# A minibinder against a Perkinsus acetyltransferase domain

The target is a maltose/galactoside acetyltransferase domain-containing protein from Perkinsus, shown as what may be a single domain: MKASKEEYLSLMRNGKLFKLETEVFRQWYTRAKDLCRAYNEVSNNHNSTARREAILQDLLGSCGSRPDIEPPFRCDFGFNISIGDLFVAEPKLVILDASLVEIGNNVYCGQGVHFYAADHPRAASARATWAMFGRPIKIGDDVCIGANTVIMSGVNIGDGSVIEAGSIVTKDIPSHVVAGGNPCRVVKDIRSC

The starting design is a helical minibinder of 63 residues: MTEAERAFQLLMEAVDEALRNPRVTDDDKEFARMVREAGEKMRGLAGPNQHMLRRIRGVLAAA

In silico complex, binder last:
Amino acid sequence: MKASKEEYLSLMRNGKLFKLETEVFRQWYTRAKDLCRAYNEVSNNHNSTARREAILQDLLGSCGSRPDIEPPFRCDFGFNISIGDLFVAEPKLVILDASLVEIGNNVYCGQGVHFYAADHPRAASARATWAMFGRPIKIGDDVCIGANTVIMSGVNIGDGSVIEAGSIVTKDIPSHVVAGGNPCRVVKDIRSC
Amino acid sequence: MTEAERAFQLLMEAVDEALRNPRVTDDDKEFARMVREAGEKMRGLAGPNQHMLRRIRGVLAAA
């Protein structure tokens, strides 16, 4: 008896191991790569905004109004990604959505930001099966993520926070702070000025 | 004036121009209103508001 799409999605979204060679996951991965290629190949002309938005609507799990993702853009599956209104990303955005990546409204990503909702098993035998898993990433509203920041699996970033360029975010960041560094740490509270 | 303060000021001026321009579509006026609210929340940050300024100028150029 075949597992339902919901069962496969549940594996991804609950941090369970899954094998990319599995036909369903391979088909989803290939579909996302084809759509990312199409997105990145849209010629710059007066119709490019509408064409890119249409591809995002097809690729992403949900997409708010007026997204602006500067190519190149890459993700692994697409359907695990939700973005709110006015999402902006400068070139070279990468979202490895082996689990959910939920991004709120009015979020800005500088060039080369990476969301890694993907991880690898530590046991050699599990790695030999091409298994992968991920823990969800959640970004609140009104967040600014500086260029070349990497956000690791399982991280939540609260509303209104600013992540300094070049940060490696391995733990949750509270709302309304400036944080930065490797590992990323809170630098100051924005509201305490 | 800081880069962020200048970006914010220029953005708000461009939004106001877009909202009063009869050639700007209703849909683009709604976008400009969203951008005004977003820009206020990004006050103090140059990058986001500079990006939005380019987008609003594109709306004006197309009008």
């Amino acid at each position: 008896m075949k597992a339902s799409k919901e069962e496969y999605l549940s594996l991804m979204r609950n941090g369970k191991l899954f094998k990319l060679e599995t036909e369903v996951f391979r088909q989803w991965y290939t579909r996302a790569k084809d759509l990312c290629r199409a997105y990145n190949e849209v010629s710059n002309n007066h119709n490019s905004t509408a064409r890119r938005e249409a591809i995002l609507q097809d690729l992403l799990g949900s997409c708010g109004s007026r997204p602006d993702i500067e190519p190149p853009f890459r993700c692994d599956f697409g359907f695990n990604i939700s973005i709110g209104d006015l999402f902006v990303a400068e070139p070279k955005l990468v979202i490895l959505d082996a689990s959910l990546v939920e991004i709120g409204n009015n979020v800005y990503c500088g060039q080369g930001v990476h969301f890694y909702a993907a991880d690898h098993p530590r046991a050699a035998s599990a790695r030999a099966t091409w298994a992968m898993f991920g823990r969800p990433i959640k970004i609140g509203d009104d967040v600014c993520i500086g260029a070349n920041t990497v956000i690791m699996s399982g991280v939540n970033i609260g509303d209104g926070s600013v992540i300094e360029a070049g940060s490696i975010v391995t733990k949750d960041i509270p709302s309304h702070v400036v944080a930065g560094g490797n590992p990323c740490r809170v630098v100051k509270d924005i509201r305490s000025c | 004036m800081t880069e962020a303060e200048r970006a914010f000021q220029l953005l708000m001026e461009a939004v106001d121009e877009a909202l009063r321009n009869p050639r700007v579509t209703d849909d683009d006026k709604e976008f400009a209103r969203m951008v005004r609210e977003a820009g206020e929340k990004m006050r103090g940050l140059a990058g986001p508001n500079q990006h939005m300024l380019r987008r609003i100028r594109g709306v004006l150029a197309a009008a």

The site consists of target loops. The binder's second helix runs past the target's Arg66, Asp85, Leu86, Asn106 and Asp142, and the following loop reaches Cys144 and Val162. Its third helix meets the target's Tyr108, Val88, Glu90 and Asp68, returning to Arg66.

All structures and binding effects described here are computed, not measured. Each mutant is made from, and compared with, the best design so far, called the template. Changes always refer to binder residues.

## Phe31→Met

Phe31→Met is predicted to hurt binding. In the second helix, the phenyl ring lies against the target's Arg66 and Leu86. Methionine keeps only Arg66, and the binder's Ala38 also stops packing against the target's Asn106. A flexible chain apparently covers this patch less well than a flat ring, and Phe31 stays.

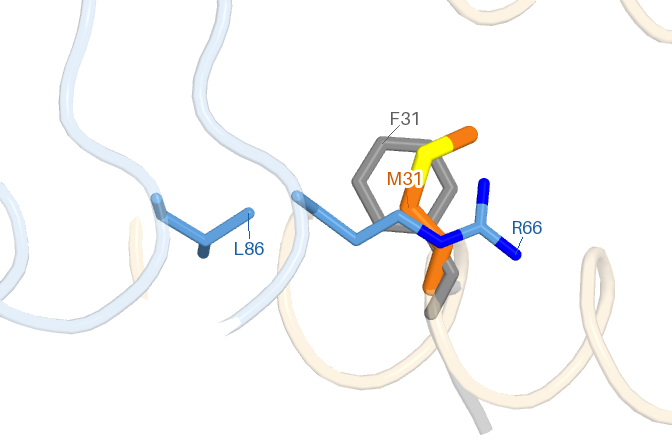
Phe31→Met beside target Arg66 and Leu86, with the old side chain gray, the new one orange and target residues blue. The close-ups each come from a single predicted structure, whose polar contacts are dashed; the description keeps to bonds found in a majority of the models.

## Pro48→Lys

Pro48→Lys sharply lowers the computed affinity. Near the start of the third helix, proline rests on the target's Tyr108 and Cys144; with lysine, the binder cannot be placed reliably. A long, charged chain is probably a poor substitute for a compact ring on this largely nonpolar surface. The template keeps proline.

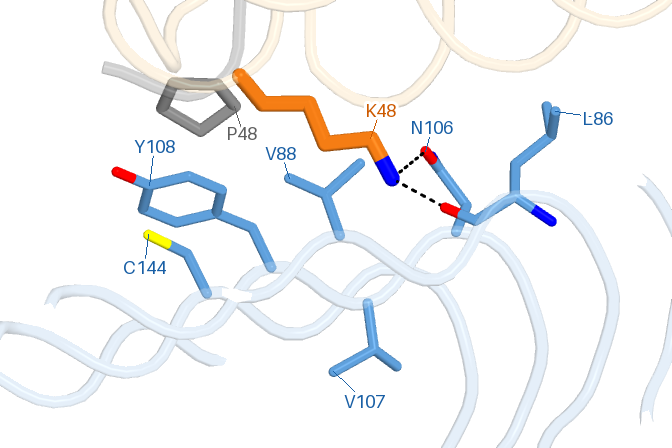
Pro48→Lys among target residues including Asn106, Tyr108 and Cys144.

## Phe31→Gln/Arg55→Met

In the Phe31→Gln/Arg55→Met mutant, predicted recognition is far poorer, and no dependable binding arrangement emerges. Besides the ring at 31, the pair removes a third-helix arginine that forms a salt bridge with the target's Asp68 and a hydrogen bond to the backbone of Arg66. Methionine can replace neither interaction. Either change could be responsible, and both are dropped.

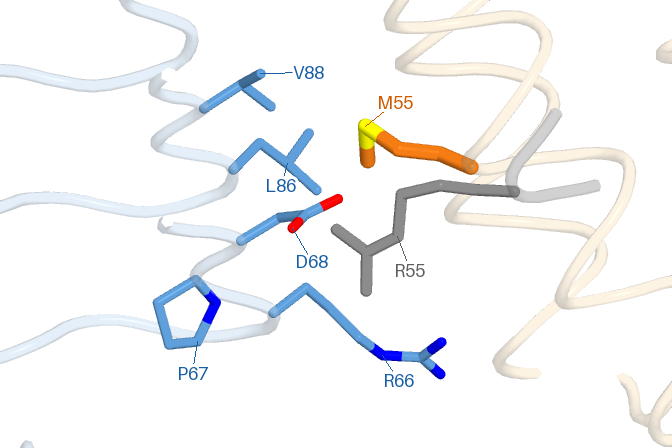
Arg55→Met near target Arg66, Pro67 and Asp68.

## Asp27→Trp/Pro48→Ile

Asp27→Trp/Pro48→Ile appears, by prediction, to damage binding severely. Tryptophan removes a second-helix carboxylate that pairs with the target's Arg66, while isoleucine replaces the ring lying on Tyr108 and Cys144. The mutant's position on the target is uncertain, and the two effects cannot be separated. Neither change is kept.

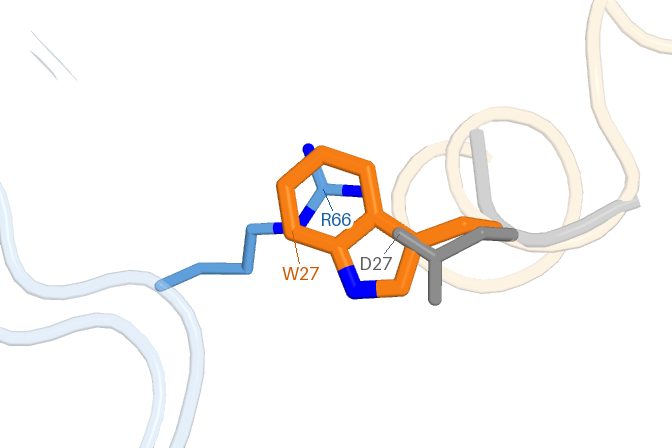
Asp27→Trp beside target Arg66, with the mutant laid onto the template's pose.

## Phe31→Lys

Phe31→Lys greatly reduces the expected affinity and leaves no trustworthy model of the complex. Giving up the ring probably costs the packing on the target's Arg66 and Leu86, and a positive charge beside Arg66 may add repulsion. The template is unchanged.

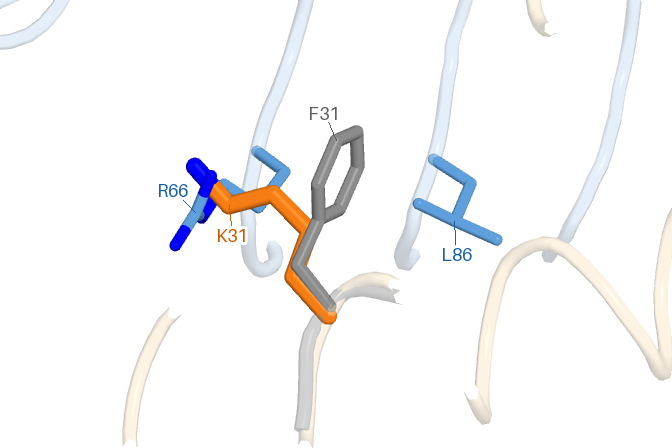
Phe31→Lys near target Arg66 and Leu86, superimposed on the template's pose.

## Arg43→Ala

With Arg43→Ala, modelled recognition is poorer and the binder's placement becomes doubtful. This arginine, in the loop after the second helix, has no persistent contact with the target, so the contacts do not explain the loss. Arg43 is retained.

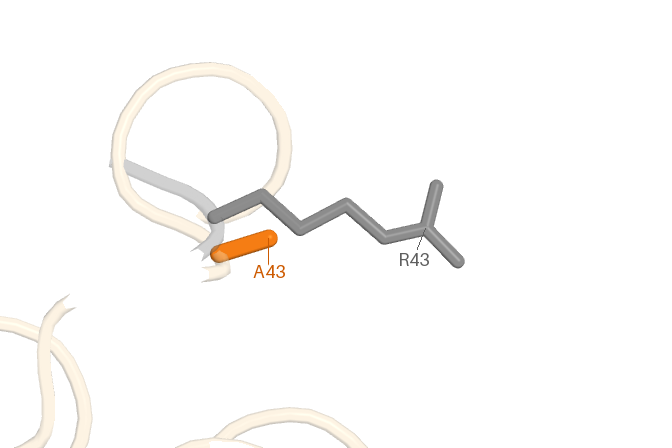
Arg43→Ala, with no target residue close enough to draw.

## Phe31→Arg

Phe31→Arg is predicted to impair binding badly, again without a reliable pose. Although the guanidinium group is flat, it is also charged and strongly hydrated. It seems unable to stand in for a nonpolar ring against the target's Leu86 and positively charged Arg66, so phenylalanine remains.

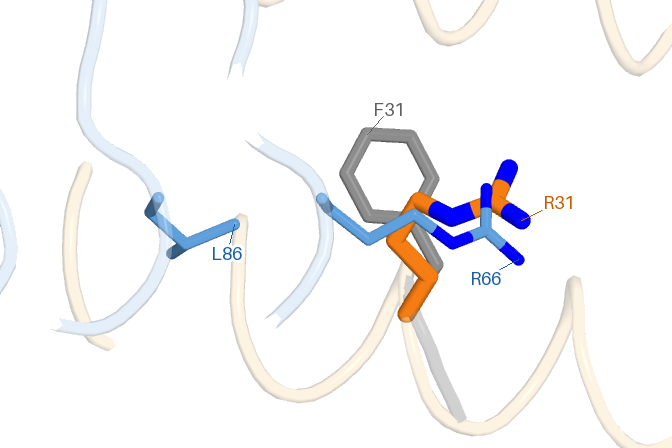
Phe31→Arg near target Arg66 and Leu86, overlaid on the template's pose.

## Arg54→Lys

Arg54→Lys leaves the computed affinity about the same. Arginine reaches from the third helix to form a salt bridge with the target's Glu90, whereas lysine finds no steady partner. That bridge may contribute little, at least while a positive charge remains nearby. With no clear gain, the template keeps Arg54.

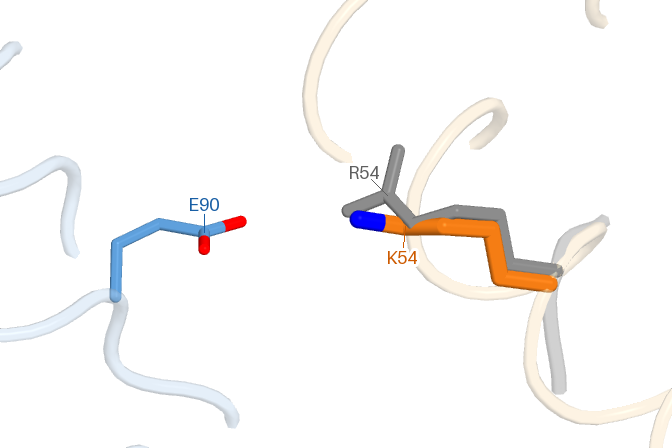
Arg54→Lys beside target Glu90.

## Leu45→Tyr

In the Leu45→Tyr mutant, predicted recognition is much poorer. Leucine projects from the binder's loop onto the target's Cys144 and Val162, and with tyrosine no convincing docking is found. This hydrophobic spot may be unable to accommodate a long, rigid aromatic group. The change is discarded.

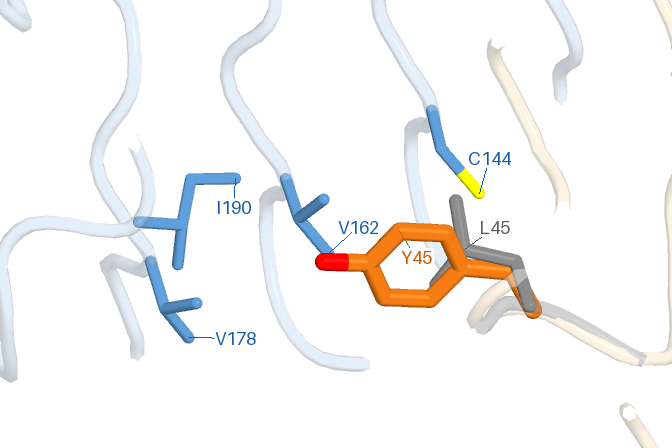
Leu45→Tyr near target Cys144, Val162, Val178 and Ile190.

## Gly47→Pro

Gly47→Pro is predicted to help binding greatly. At the start of the third helix, glycine only grazes the target's Tyr108, but proline packs against it, alongside the binder's Pro48. Proline rings pair well with aromatic faces, and restricting the backbone may also steady the helix's first turn. This mutant becomes the template.

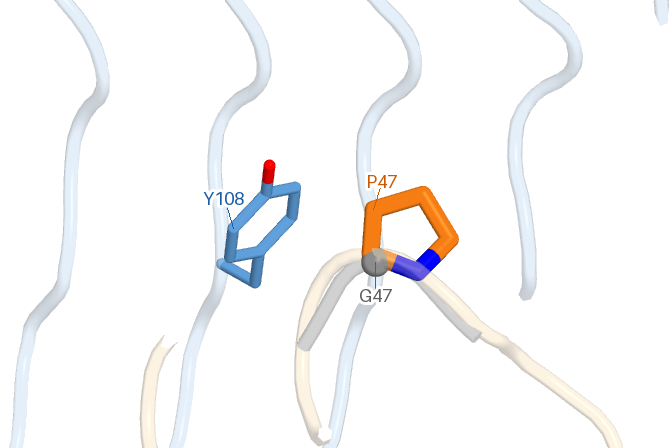
Gly47→Pro beside target Tyr108.

## Met42→His

Met42→His raises the modelled affinity. At the end of the second helix, methionine lies against the target's Asn106, Asp142 and Cys144. Histidine gives up Cys144, keeps the other packing, and hydrogen-bonds to both the backbone and side chain of Asn106. These bonds seem to outweigh the losses, which include the salt bridge from the binder's Lys41 to the target's Asp142. His42 is carried forward.

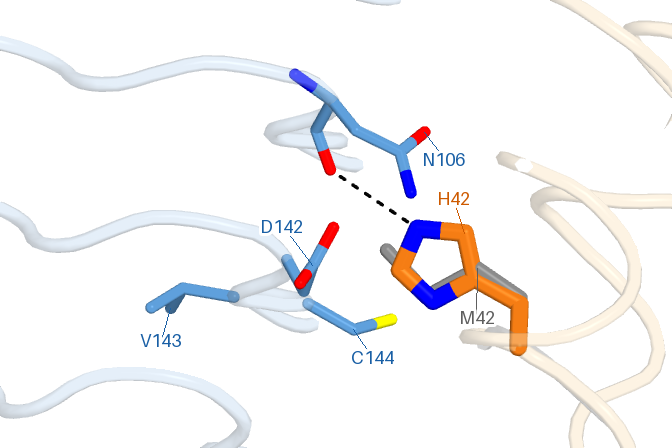
Met42→His among target Asn106, Asp142, Val143 and Cys144.

## Met34→Ile

For Met34→Ile, computed recognition is poorer. Methionine extends from the second helix across the target's Asp85 and Leu86, while isoleucine touches only Leu86. Both are hydrophobic, so the shorter reach of the branched chain is the likely cause. Met34 stays.

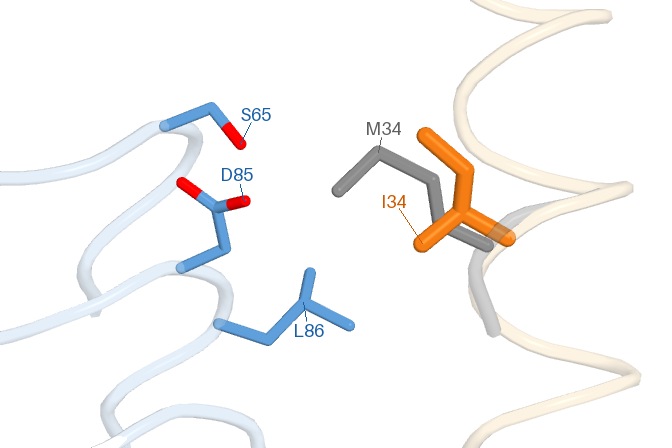
Met34→Ile near target Ser65, Asp85 and Leu86.

## Val15→Ile/Glu40→Lys

Val15→Ile/Glu40→Lys seems to help binding in the prediction. Position 15 is in the first helix and position 40 in the second, and neither has a lasting target contact before or after. The contacts therefore offer no explanation, though internal packing or overall charge could be involved. Neither change can be credited alone, and both enter the template.

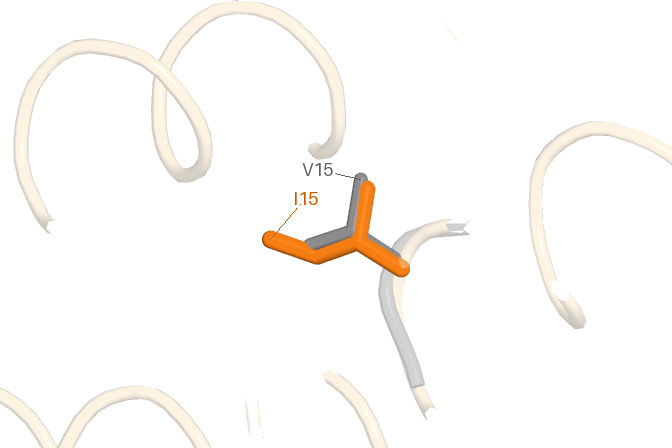
Val15→Ile, with no target residue near enough to show.

## Met52→Gln

Met52→Gln lowers the predicted affinity. In the template, this third-helix methionine only brushes the target's Leu86 and Val88. Glutamine adds hydrogen bonds to Asn106 and the backbone of Leu86, but the binder's His42 loses its packing on Asn106. The new bonds may not repay that disturbance and the cost of stripping water from an amide. Methionine is kept.

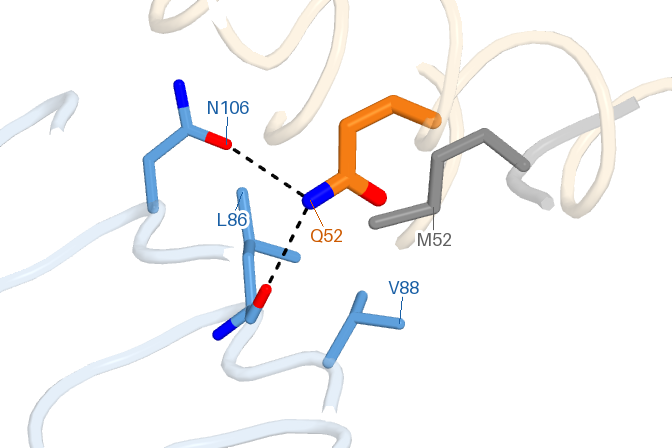
Met52→Gln among target Leu86, Val88 and Asn106.

## Leu45→Trp

In the Leu45→Trp mutant, modelled recognition is far poorer. Leucine's packing on the target's Cys144 and Val162 disappears, and tryptophan settles against nothing else. The binder shifts, with its Met34 leaving the target's Asp85. As with tyrosine, a large aromatic group appears not to fit, and Leu45 remains.

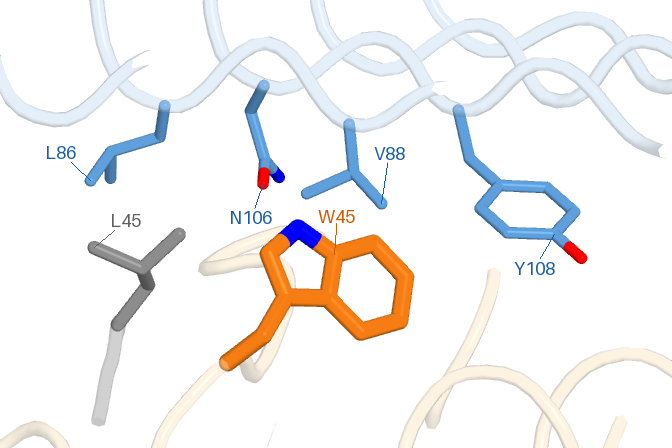
Leu45→Trp near target Leu86, Val88, Asn106 and Tyr108, with the template binder laid onto the new pose.

## Asp27→Ile/Ala38→Ser

Asp27→Ile/Ala38→Ser is expected to hurt binding severely. Isoleucine loses the salt bridge with the target's Arg66 and scarcely reaches it. Further along the second helix, serine still packs on the target's Asn106 but lacks the hydrogen bond made by alanine's backbone.

The binder moves, and its His42 abandons Asn106 and hydrogen-bonds to Asp142. New packing of the binder's Met34 on Ser65 and Val35 on Leu86 evidently does not compensate. The blame cannot be divided, and both changes are dropped.

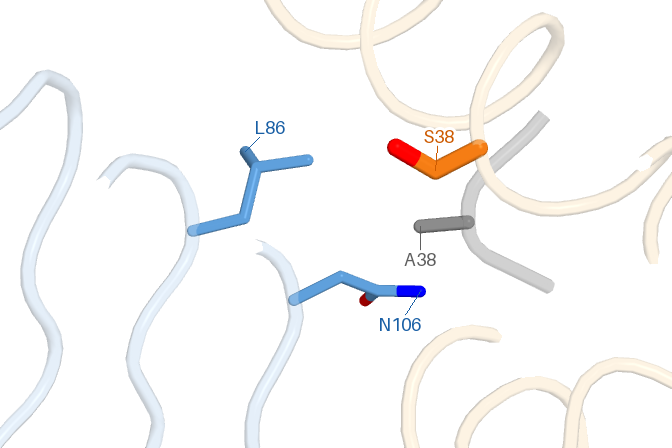
Ala38→Ser beside target Leu86 and Asn106.

## His42→Met

The reversion His42→Met lowers the computed affinity. Methionine spreads over more of the target, adding Val143 and Cys144 to Asn106 and Asp142, but forfeits the hydrogen bonds to Asn106. The exchange has now been tested in both directions, and both suggest that polar pairing is worth more here than broader packing. His42 stays.

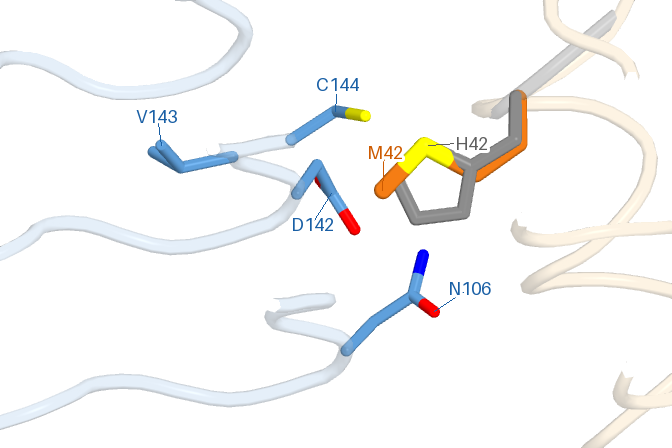
His42→Met among target Asn106, Asp142, Val143 and Cys144.

## Phe31→Ser

With Phe31→Ser, predicted recognition is much poorer. The small side chain loses the target's Leu86 and hardly meets Arg66. Along the same helix, the binder's Met34 lets go of Asp85, and Ala38 loses its packing and hydrogen bond with Asn106. The ring probably helps seat this whole stretch, and it is retained.

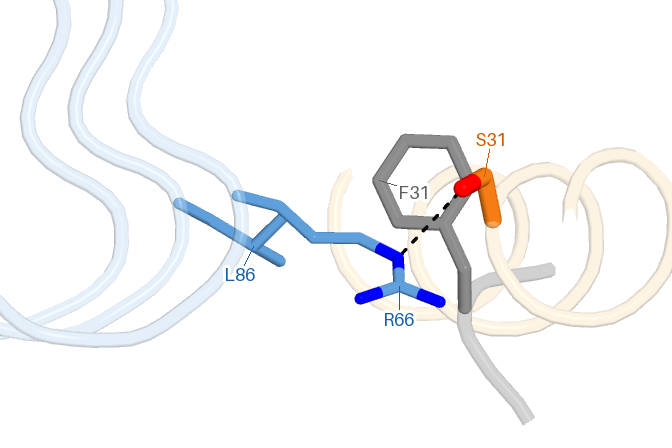
Phe31→Ser beside target Arg66 and Leu86.

## The resulting design

The best design carries Val15→Ile/Glu40→Lys/Met42→His/Gly47→Pro. Its interface is modelled with confidence, and its predicted binding is far better than that of the starting design.

Its sequence is: MTEAERAFQLLMEAIDEALRNPRVTDDDKEFARMVREAGKKHRGLAPPNQHMLRRIRGVLAAA

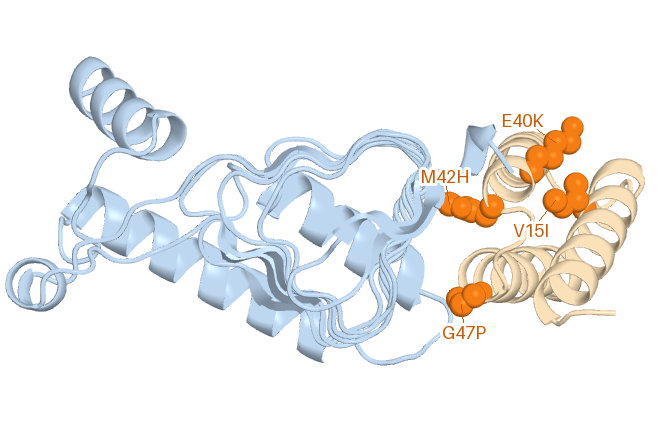
The final complex, with the target pale blue, the binder pale orange and side chains that differ from the start as orange spheres.

## What this target wants from a binder

The predictions favor closely fitted nonpolar side chains: Phe31 on the target's Arg66 and Leu86, Met34 reaching Asp85 and Leu86, Leu45 on Cys144 and Val162, and Pro47 and Pro48 against Tyr108. At the target's Asn106, they favor hydrogen bonding from His42, with Ala38 close alongside.

Polar pairs complete the modelled interface. The binder's Asp27 and Asp28 meet Arg66, His51 bonds to Asp68 and Glu90, and Arg55 pairs with Asp68, although none was tested alone. Position 54 accepts lysine as well as arginine. Away from the contacts, the predictions favor keeping Arg43 and the Ile15/Lys40 pair.

They disfavor small, flexible or positively charged replacements for Phe31, large aromatics at 45, lysine at 48, isoleucine at 34 and glutamine at 52. An added hydrogen bond appears worthwhile only where the surrounding fit is largely preserved.